# Editing a nanobody against a Desulfobacula redox disulfide domain protein

The target is a hybrid cluster protein-associated redox disulfide domain-containing protein from Desulfobacula, or possibly one domain of it.

Target sequence: MSGKKKQVQNRITQQMTVLDVVSTCEKTLPVFKEYDAIAGECICCKSLFESIHSVAKKYDFDLQKLLNRLNAAASSNLL

Starting nanobody: EVQLVESGGGLVQPGGSLRLSCAASGRGVSFDAVGWFRQAPGKGRELVASIIVIWDETYYPDSVEGRFTISRDNAKRMVYLQMNSLRAEDTAVYYCAAARRRPGEPSKIYWGQGTQVTVSS

Co-folded model of the target and the binder:
């Protein structure tokens, strides 16, 4: 069994809520603030308990691009 | 089991103030976010205030920004919503909500039963 070189702790998925994501890693908060400008409103204010999939659909974001940005932010400081 | 109980709703004049309280009970009660939602007749439930506990970050939609303030008392396990400069359009049932993260599963959301706020002359 090949073990991973690091424990997986930064896997943000589309089923996670905005709450799940920001609670996992504070560095994802700036990503949402960038997307607020595109959305025209505060995503954390409006969608805190909604899934990332729902947020992407609601604001017409590219879901994979959003997930990539969130995961990149969460991984910027590997513990 | 976890229970949320709201209190403090009632009838208030336009321009008035009201403070809502939410008490959380239950074994091992620890929440990662708490918030207040409201639902007016014939409308969907909308978030009006929240706190992300780990970073003590608060969020408000534009419709209530500057008028509503969420706060909490960690020692008493209480969450509050201070509502100032109330308007007729703030009339709704207000719900306390809390979320608890679970390993390997989506967060669990707990809802209170609601408290009526009516803003009328």
């Amino acid at each position: 069994m090949s073990g991973k070189k690091k424990q997986v702790q930064n896997r943000i998925t589309q089923q996670m809520t905005v709450l799940d994501v920001v609670s996992t890693c504070e560095k994802t908060l700036p990503v949402f603030k960038e997307y607020d400008a595109i959305a025209g409103e505060c995503i954390c204010c409006k969608s805190l308990f909604e899934s990332i999939h729902s947020v992407a659909k609601k604001y017409d974001f590219d879901l994979q691009k959003l997930l990539n940005r969130l995961n990149a932010a969460a991984s910027s400081n590997l513990l | 089991e976890v229970q949320l109980v709201e209190s403090g709703g009632g009838l208030v004049q336009p321009g008035g103030s009201l403070r809502l309280s939410c008490a959380a009970s239950g074994r091992g009660v620890s929440f990662d976010a708490v918030g207040w939602f409201r639902q007016a007749p014939g409308k969907g439930r909308e978030l009006v205030a929240s706190i992300i506990v780990i970073w003590d970050e608060t969020y408000y939609p534009d419709s209530v920004e500057g008028r509503f303030t969420i706060s909490r008392d960690n020692a008493k396990r209480m969450v509050y919503l201070q509502m100032n400069s109330l308007r007729a359009e703030d009339t709704a049932v207000y719900y306390c909500a809390a979320a608890r993260r679970r390993p390997g599963e989506p967060s669990k959301i707990y809802w209170g039963q609601g408290t009526q706020v009516t803003v009328s002359s």

The target's site includes helical residues from Leu19 to Leu29 and Cys44 to Lys46, along with loop residues such as Gln15, Leu48 and Phe49. Numbering is sequential along each chain, rather than by an antibody scheme.

All structures and outcomes here are computed predictions about the interface, not measurements. Each round edits the parent sequence, meaning the best design so far. The starting nanobody cannot be placed reliably on the target, so its contacts are unknown.

## 1. Arg101→Lys

The binder's Arg101, in CDR3, has no established contacts. Is Arg101→Lys bad news for predicted binding?

Yes, predicted binding suffers, and the pose stays uncertain. Lysine keeps the positive charge, so arginine's broader hydrogen-bonding group may be what matters.

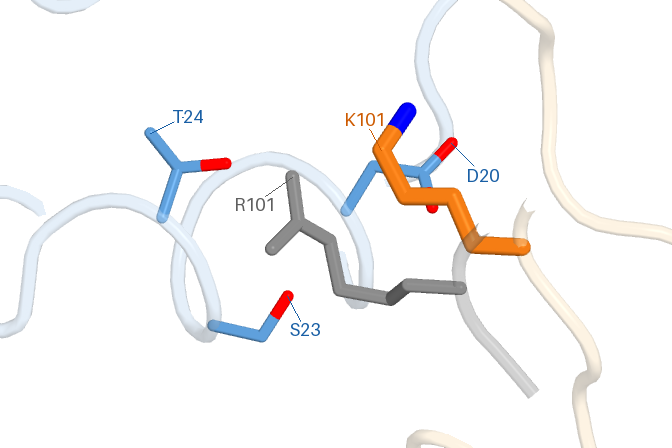
Arg101→Lys near target Asp20, Ser23 and Thr24, with the old side chain gray, the new one orange and target residues blue. Here and below, any dashes link polar atoms that lie close in one sampled model; only those that persist from model to model count as bonds in the text.

## 2. Ser107→Lys

Ser107 is a small polar CDR3 residue with no known partner. Is predicted binding lower or higher after Ser107→Lys?

Lower. No dependable pose emerges, though a long, charged side chain may be a poor substitute for a compact hydroxyl.

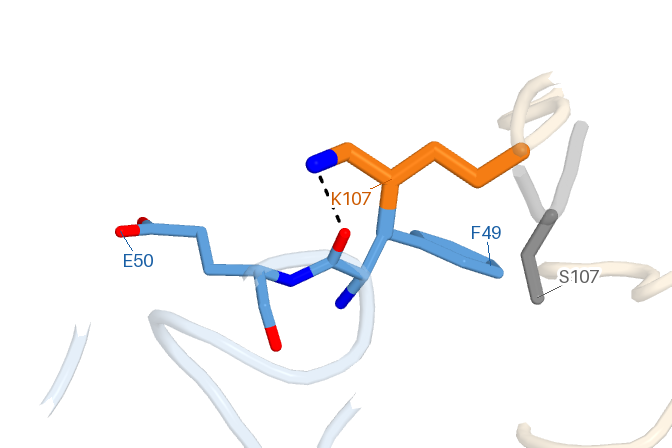
Ser107→Lys with target Phe49 and Glu50, the old binder overlaid on the new pose.

## 3. Trp55→Asn

The binder's Trp55 puts a large ring in CDR2, its contacts unresolved. How does Trp55→Asn compare with the parent sequence?

It probably underperforms in the prediction. Placement remains unclear, but losing the aromatic surface is a plausible cost.

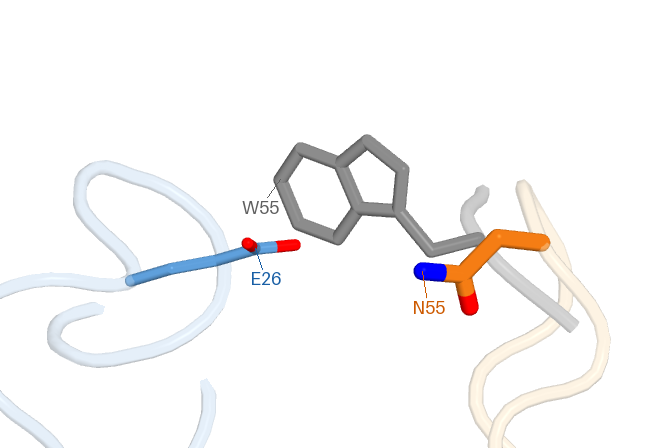
Trp55→Asn with target Glu26, the old binder overlaid on the new pose.

## 4. Arg101→Gly

Glycine removes the side chain of CDR3's Arg101, whose partners are unknown. Is the Arg101→Gly variant predicted to be the better binder?

No, it is predicted worse, again without a trustworthy pose. Losing arginine's reach and hydrogen-bond donors may be responsible.

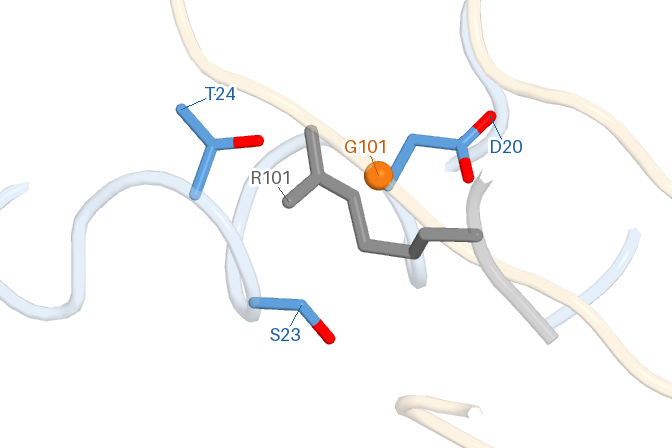
Arg101→Gly with target Asp20, Ser23 and Thr24.

## 5. Arg101→Pro

Proline restricts the backbone at this same unplaced CDR3 position. Does Arg101→Pro improve or worsen predicted binding?

It worsens it, and the pose is unsettled. Since flexible glycine also loses, the missing arginine is a simpler explanation than loop stiffness.

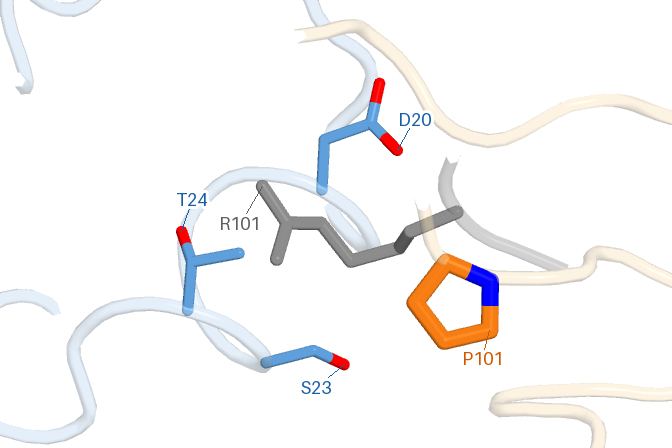
Arg101→Pro with target Asp20, Ser23 and Thr24.

## 6. Ala33→Thr

The binder's Ala33, in CDR1, has no assignable contacts. Is Ala33→Thr predicted to bind worse than the parent sequence?

Yes, worse. The model still cannot settle on a pose, but threonine's branched side chain may need more room than is available.

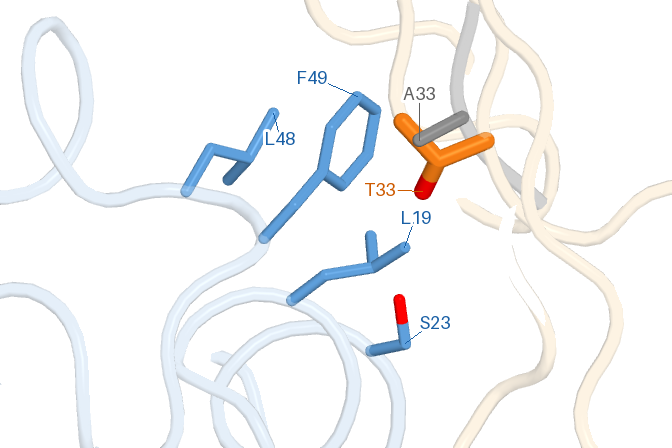
Ala33→Thr with target Leu19, Ser23, Leu48 and Phe49.

## 7. Trp55→Thr

CDR2's Trp55 still has no defined partner. Does Trp55→Thr spell trouble for predicted binding?

Yes, it falls, and placement stays doubtful. Like asparagine, threonine is small and polar, which suggests that this position benefits from a ring.

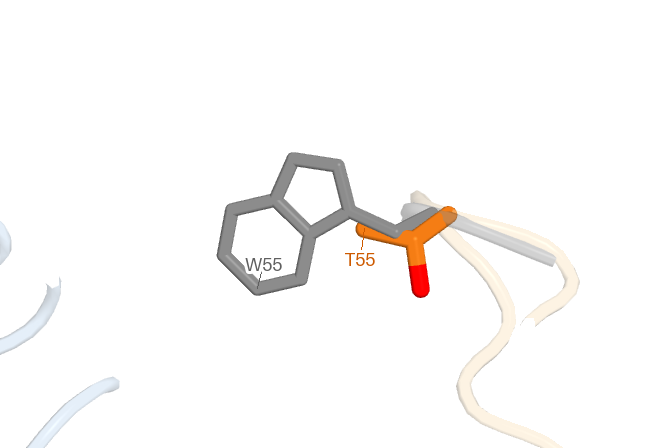
Trp55→Thr, the old binder overlaid on the new pose, with no target residue near enough to draw.

## 8. Glu57→Phe

The binder's Glu57 is an acidic CDR2 residue without established contacts. Is predicted binding lower or higher after Glu57→Phe?

Neither; it is essentially the same, and the parent sequence stays. Phe57 rests against target Leu29, a reasonable hydrophobic pairing that brings no clear gain.

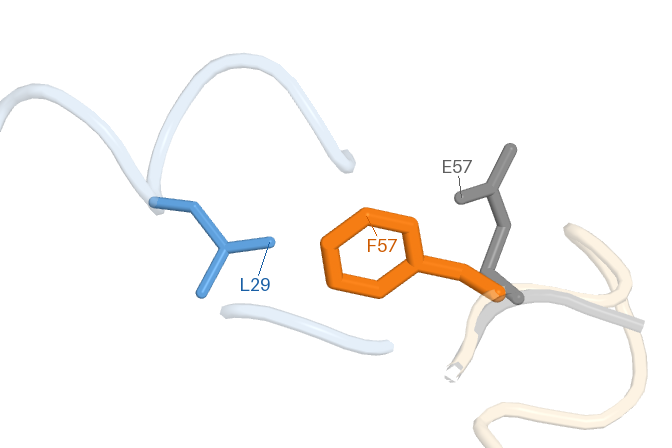
Glu57→Phe with target Leu29, the old binder overlaid on the new pose.

## 9. Arg101→Gln

Glutamine offers a neutral amide in place of CDR3's still unplaced Arg101. How does Arg101→Gln measure up to the parent sequence?

It is predicted to fall short, with no reliable pose. Neither lysine's charge nor glutamine's polarity seems enough to replace arginine, which combines charge with extensive hydrogen bonding.

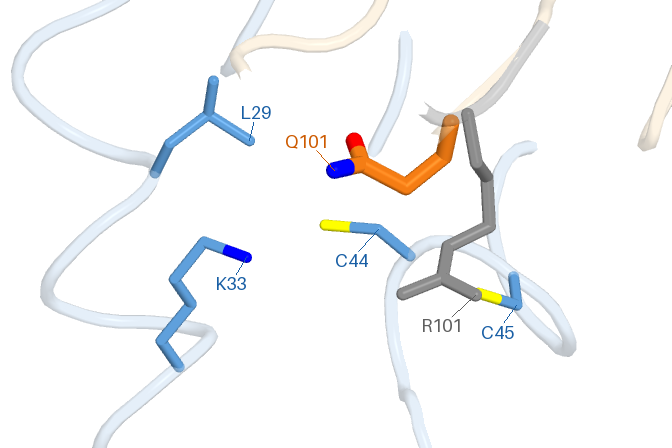
Arg101→Gln with target Leu29, Lys33, Cys44 and Cys45, the old binder overlaid on the new pose.

## 10. Ala97→Pro

The binder's Ala97 lies at the base of CDR3, with no known target contact. Is Ala97→Pro predicted to make a better binder?

No, the two are predicted comparable, and the edit is not kept. With both poses uncertain, contacts cannot explain the tolerance.

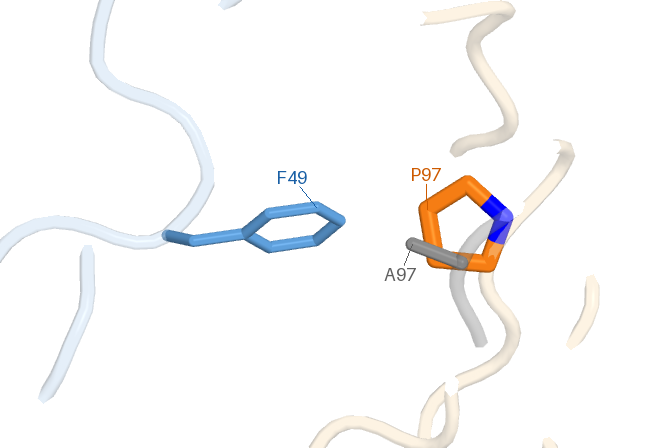
Ala97→Pro with target Phe49.

## 11. Ile109→Phe

Ile109 is a hydrophobic CDR3 residue whose partners are undetermined. Does Ile109→Phe help or hurt predicted binding?

It hurts. The pose remains ambiguous, so a poor fit for the larger, flat ring is only a guess.

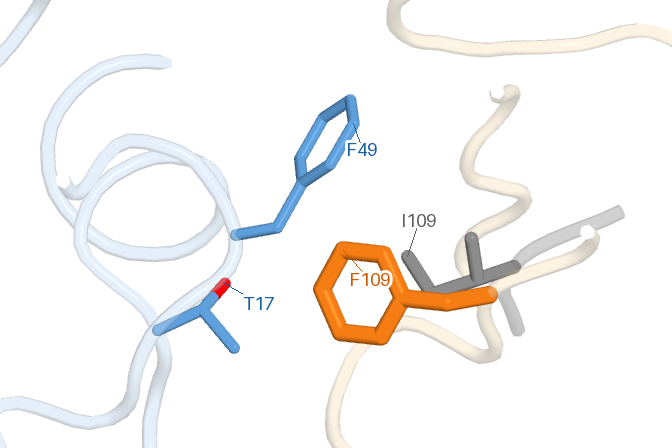
Ile109→Phe with target Thr17 and Phe49.

## 12. Ile54→Arg

The binder's Ile54, in CDR2, has no resolved contacts. Is Ile54→Arg predicted to bind worse than the parent sequence?

No, it is far better, and becomes the parent sequence. The nanobody now has a credible pose, with Arg54 hydrogen-bonded to the backbone of target Ser23. Arginine's long side chain can donate a bond that isoleucine's cannot, which may anchor CDR2 against the helix.

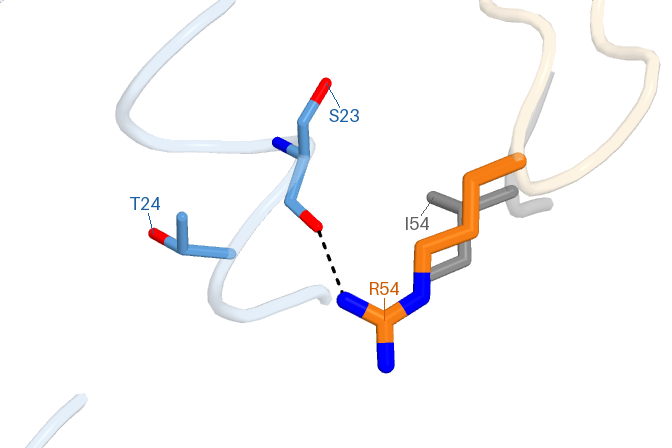
Ile54→Arg with target Ser23 and Thr24.

## 13. Trp55→Tyr

In this parent sequence, CDR2's Trp55 lies against target Val22, Ser23 and Glu26. Is Trp55→Tyr bad news for predicted binding?

No, predicted binding rises, and the edit is carried forward. Tyr55 nestles against target Val22 and Glu26 and hydrogen-bonds to their backbones. It probably succeeds by keeping the aromatic surface that asparagine and threonine lack while adding a well-placed hydroxyl.

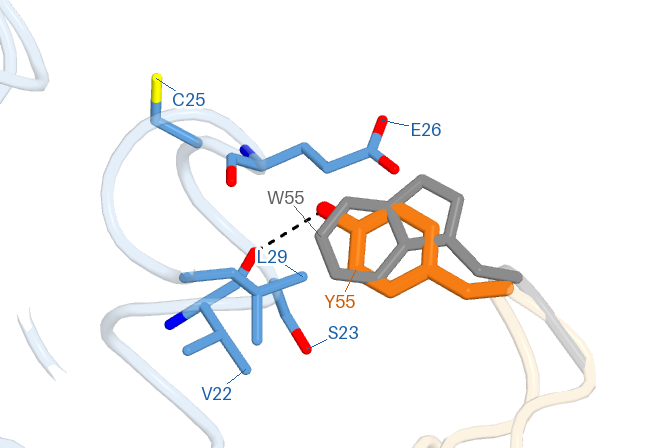
Trp55→Tyr with target Val22, Ser23, Cys25, Glu26 and Leu29.

## 14. Asp32→Val

The binder's Asp32, in CDR1, only grazes target Leu19. Is predicted binding lower or higher after Asp32→Val?

Much lower, and the pose becomes unreliable. So light a contact does not explain the drop; aspartate may instead help hold the binder's loops in shape.

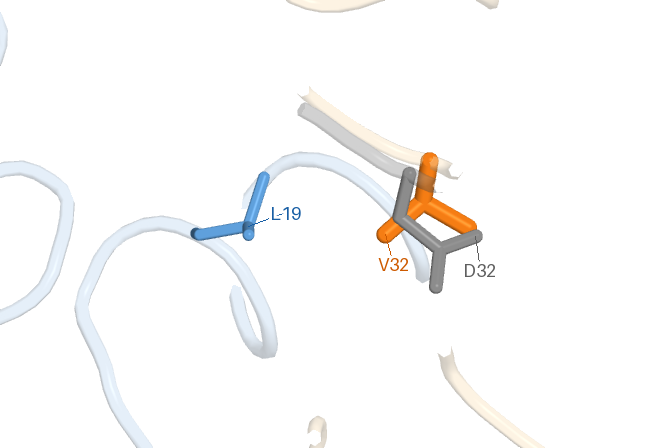
Asp32→Val with target Leu19.

## 15. Ala33→Pro

CDR1's Ala33 now sits against target Leu19 and Phe49. How does Ala33→Pro compare with the parent sequence?

It is predicted to underperform badly, with no dependable placement. Proline, like threonine, adds bulk where space seems tight, and it may also distort the backbone.

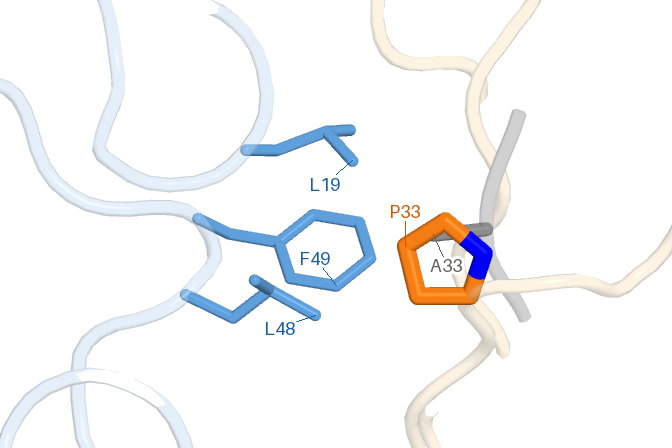
Ala33→Pro with target Leu19, Leu48 and Phe49.

## 16. Glu57→Ala

CDR2's Glu57 lies close to target Glu26, another negative charge. Is the Glu57→Ala variant predicted to be the better binder?

No, it is predicted far worse, and the pose is lost. Removing an apparent repulsion should help, so the contacts do not account for this. Phenylalanine's neutral result hints that side-chain size matters, though it comes from a different parent sequence.

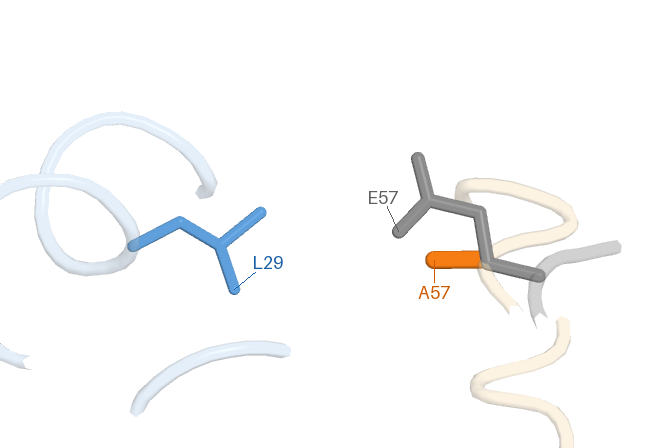
Glu57→Ala with target Leu29.

## 17. Ala33→Gly

The methyl group of the binder's Ala33 meets target Leu19 and Phe49. Does Ala33→Gly improve or worsen predicted binding?

It improves it greatly, and the edit joins the parent sequence. Gly33 only brushes those residues, and binder Pro61 loses its contact with target Lys46. With threonine and proline both losing, the likely lesson is that even a methyl group crowds this hydrophobic patch.

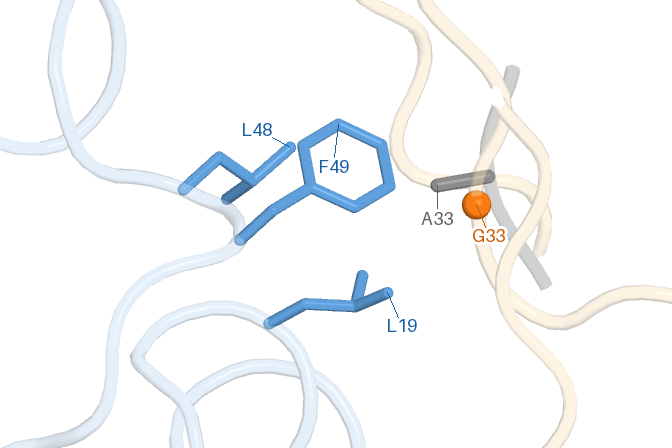
Ala33→Gly with target Leu19, Leu48 and Phe49.

## 18. Tyr59→Thr

CDR2's Tyr59 leans on target Cys44 and Cys45. Is Tyr59→Thr predicted to bind worse than the parent sequence?

No, they are comparable, and Tyr59 stays. Thr59 keeps only the Cys45 contact. Meanwhile, binder Pro61 regains target Lys46, and binder Glu57 is no longer close to target Glu26. These shifts may offset the lost ring.

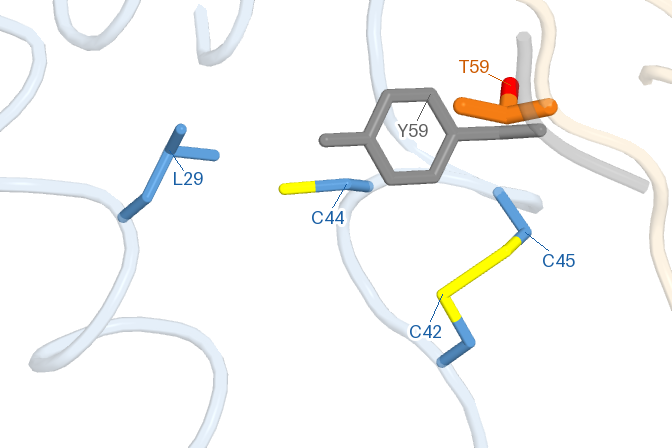
Tyr59→Thr with target Leu29, Cys42, Cys44 and Cys45.

## The resulting design

The best design carries Ile54→Arg, Trp55→Tyr and Ala33→Gly. It is predicted to bind far better than the start, with a confidently modelled interface.

Final sequence: EVQLVESGGGLVQPGGSLRLSCAASGRGVSFDGVGWFRQAPGKGRELVASIIVRYDETYYPDSVEGRFTISRDNAKRMVYLQMNSLRAEDTAVYYCAAARRRPGEPSKIYWGQGTQVTVSS

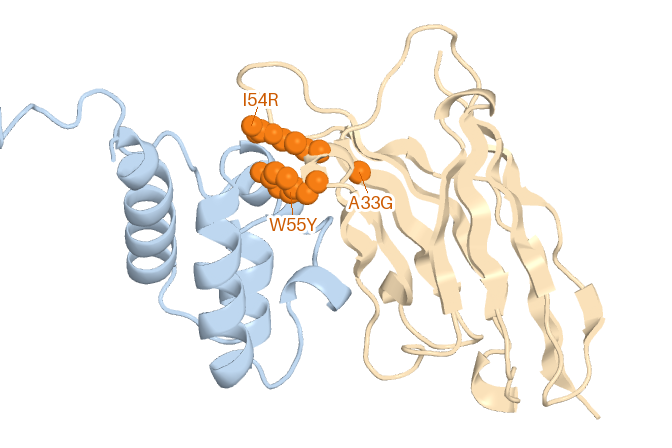
The whole final complex, with the target pale blue, the binder pale orange and side chains that differ from the start as orange spheres.

## What this target wants from a binder

The predictions favor hydrogen-bond donors in CDR2 that reach the target's backbone: arginine at 54 for Ser23, and tyrosine at 55 for Val22 and Glu26. In CDR3, Arg101 lies against target Asp20 and hydrogen-bonds to Thr24, while Ser107 bonds to Asp20 through both backbone and side chain. These final contacts may explain why replacing either residue fares poorly.

The modelled interface also relies on close-fitting hydrophobic groups. Binder Phe37, Leu47, Ala99 and Ile109 gather around target Phe49, and binder Ile52 meets target Leu19 and Leu48. Glycine is favored at binder position 33, apparently leaving room for this patch. Nearby, binder Glu46 forms a salt bridge with target Lys46, while binder position 59 accepts tyrosine or threonine beside target Cys45.

On the binder, the predictions argue against bulk at 33, small polar residues at 55, lysine at 107, phenylalanine at 109 and any of the tested replacements for Arg101, though many of these comparisons lack a reliable pose. They also favor keeping Asp32 over valine and Glu57 over alanine, even though the contacts of those acidic residues look unimportant or unfavorable.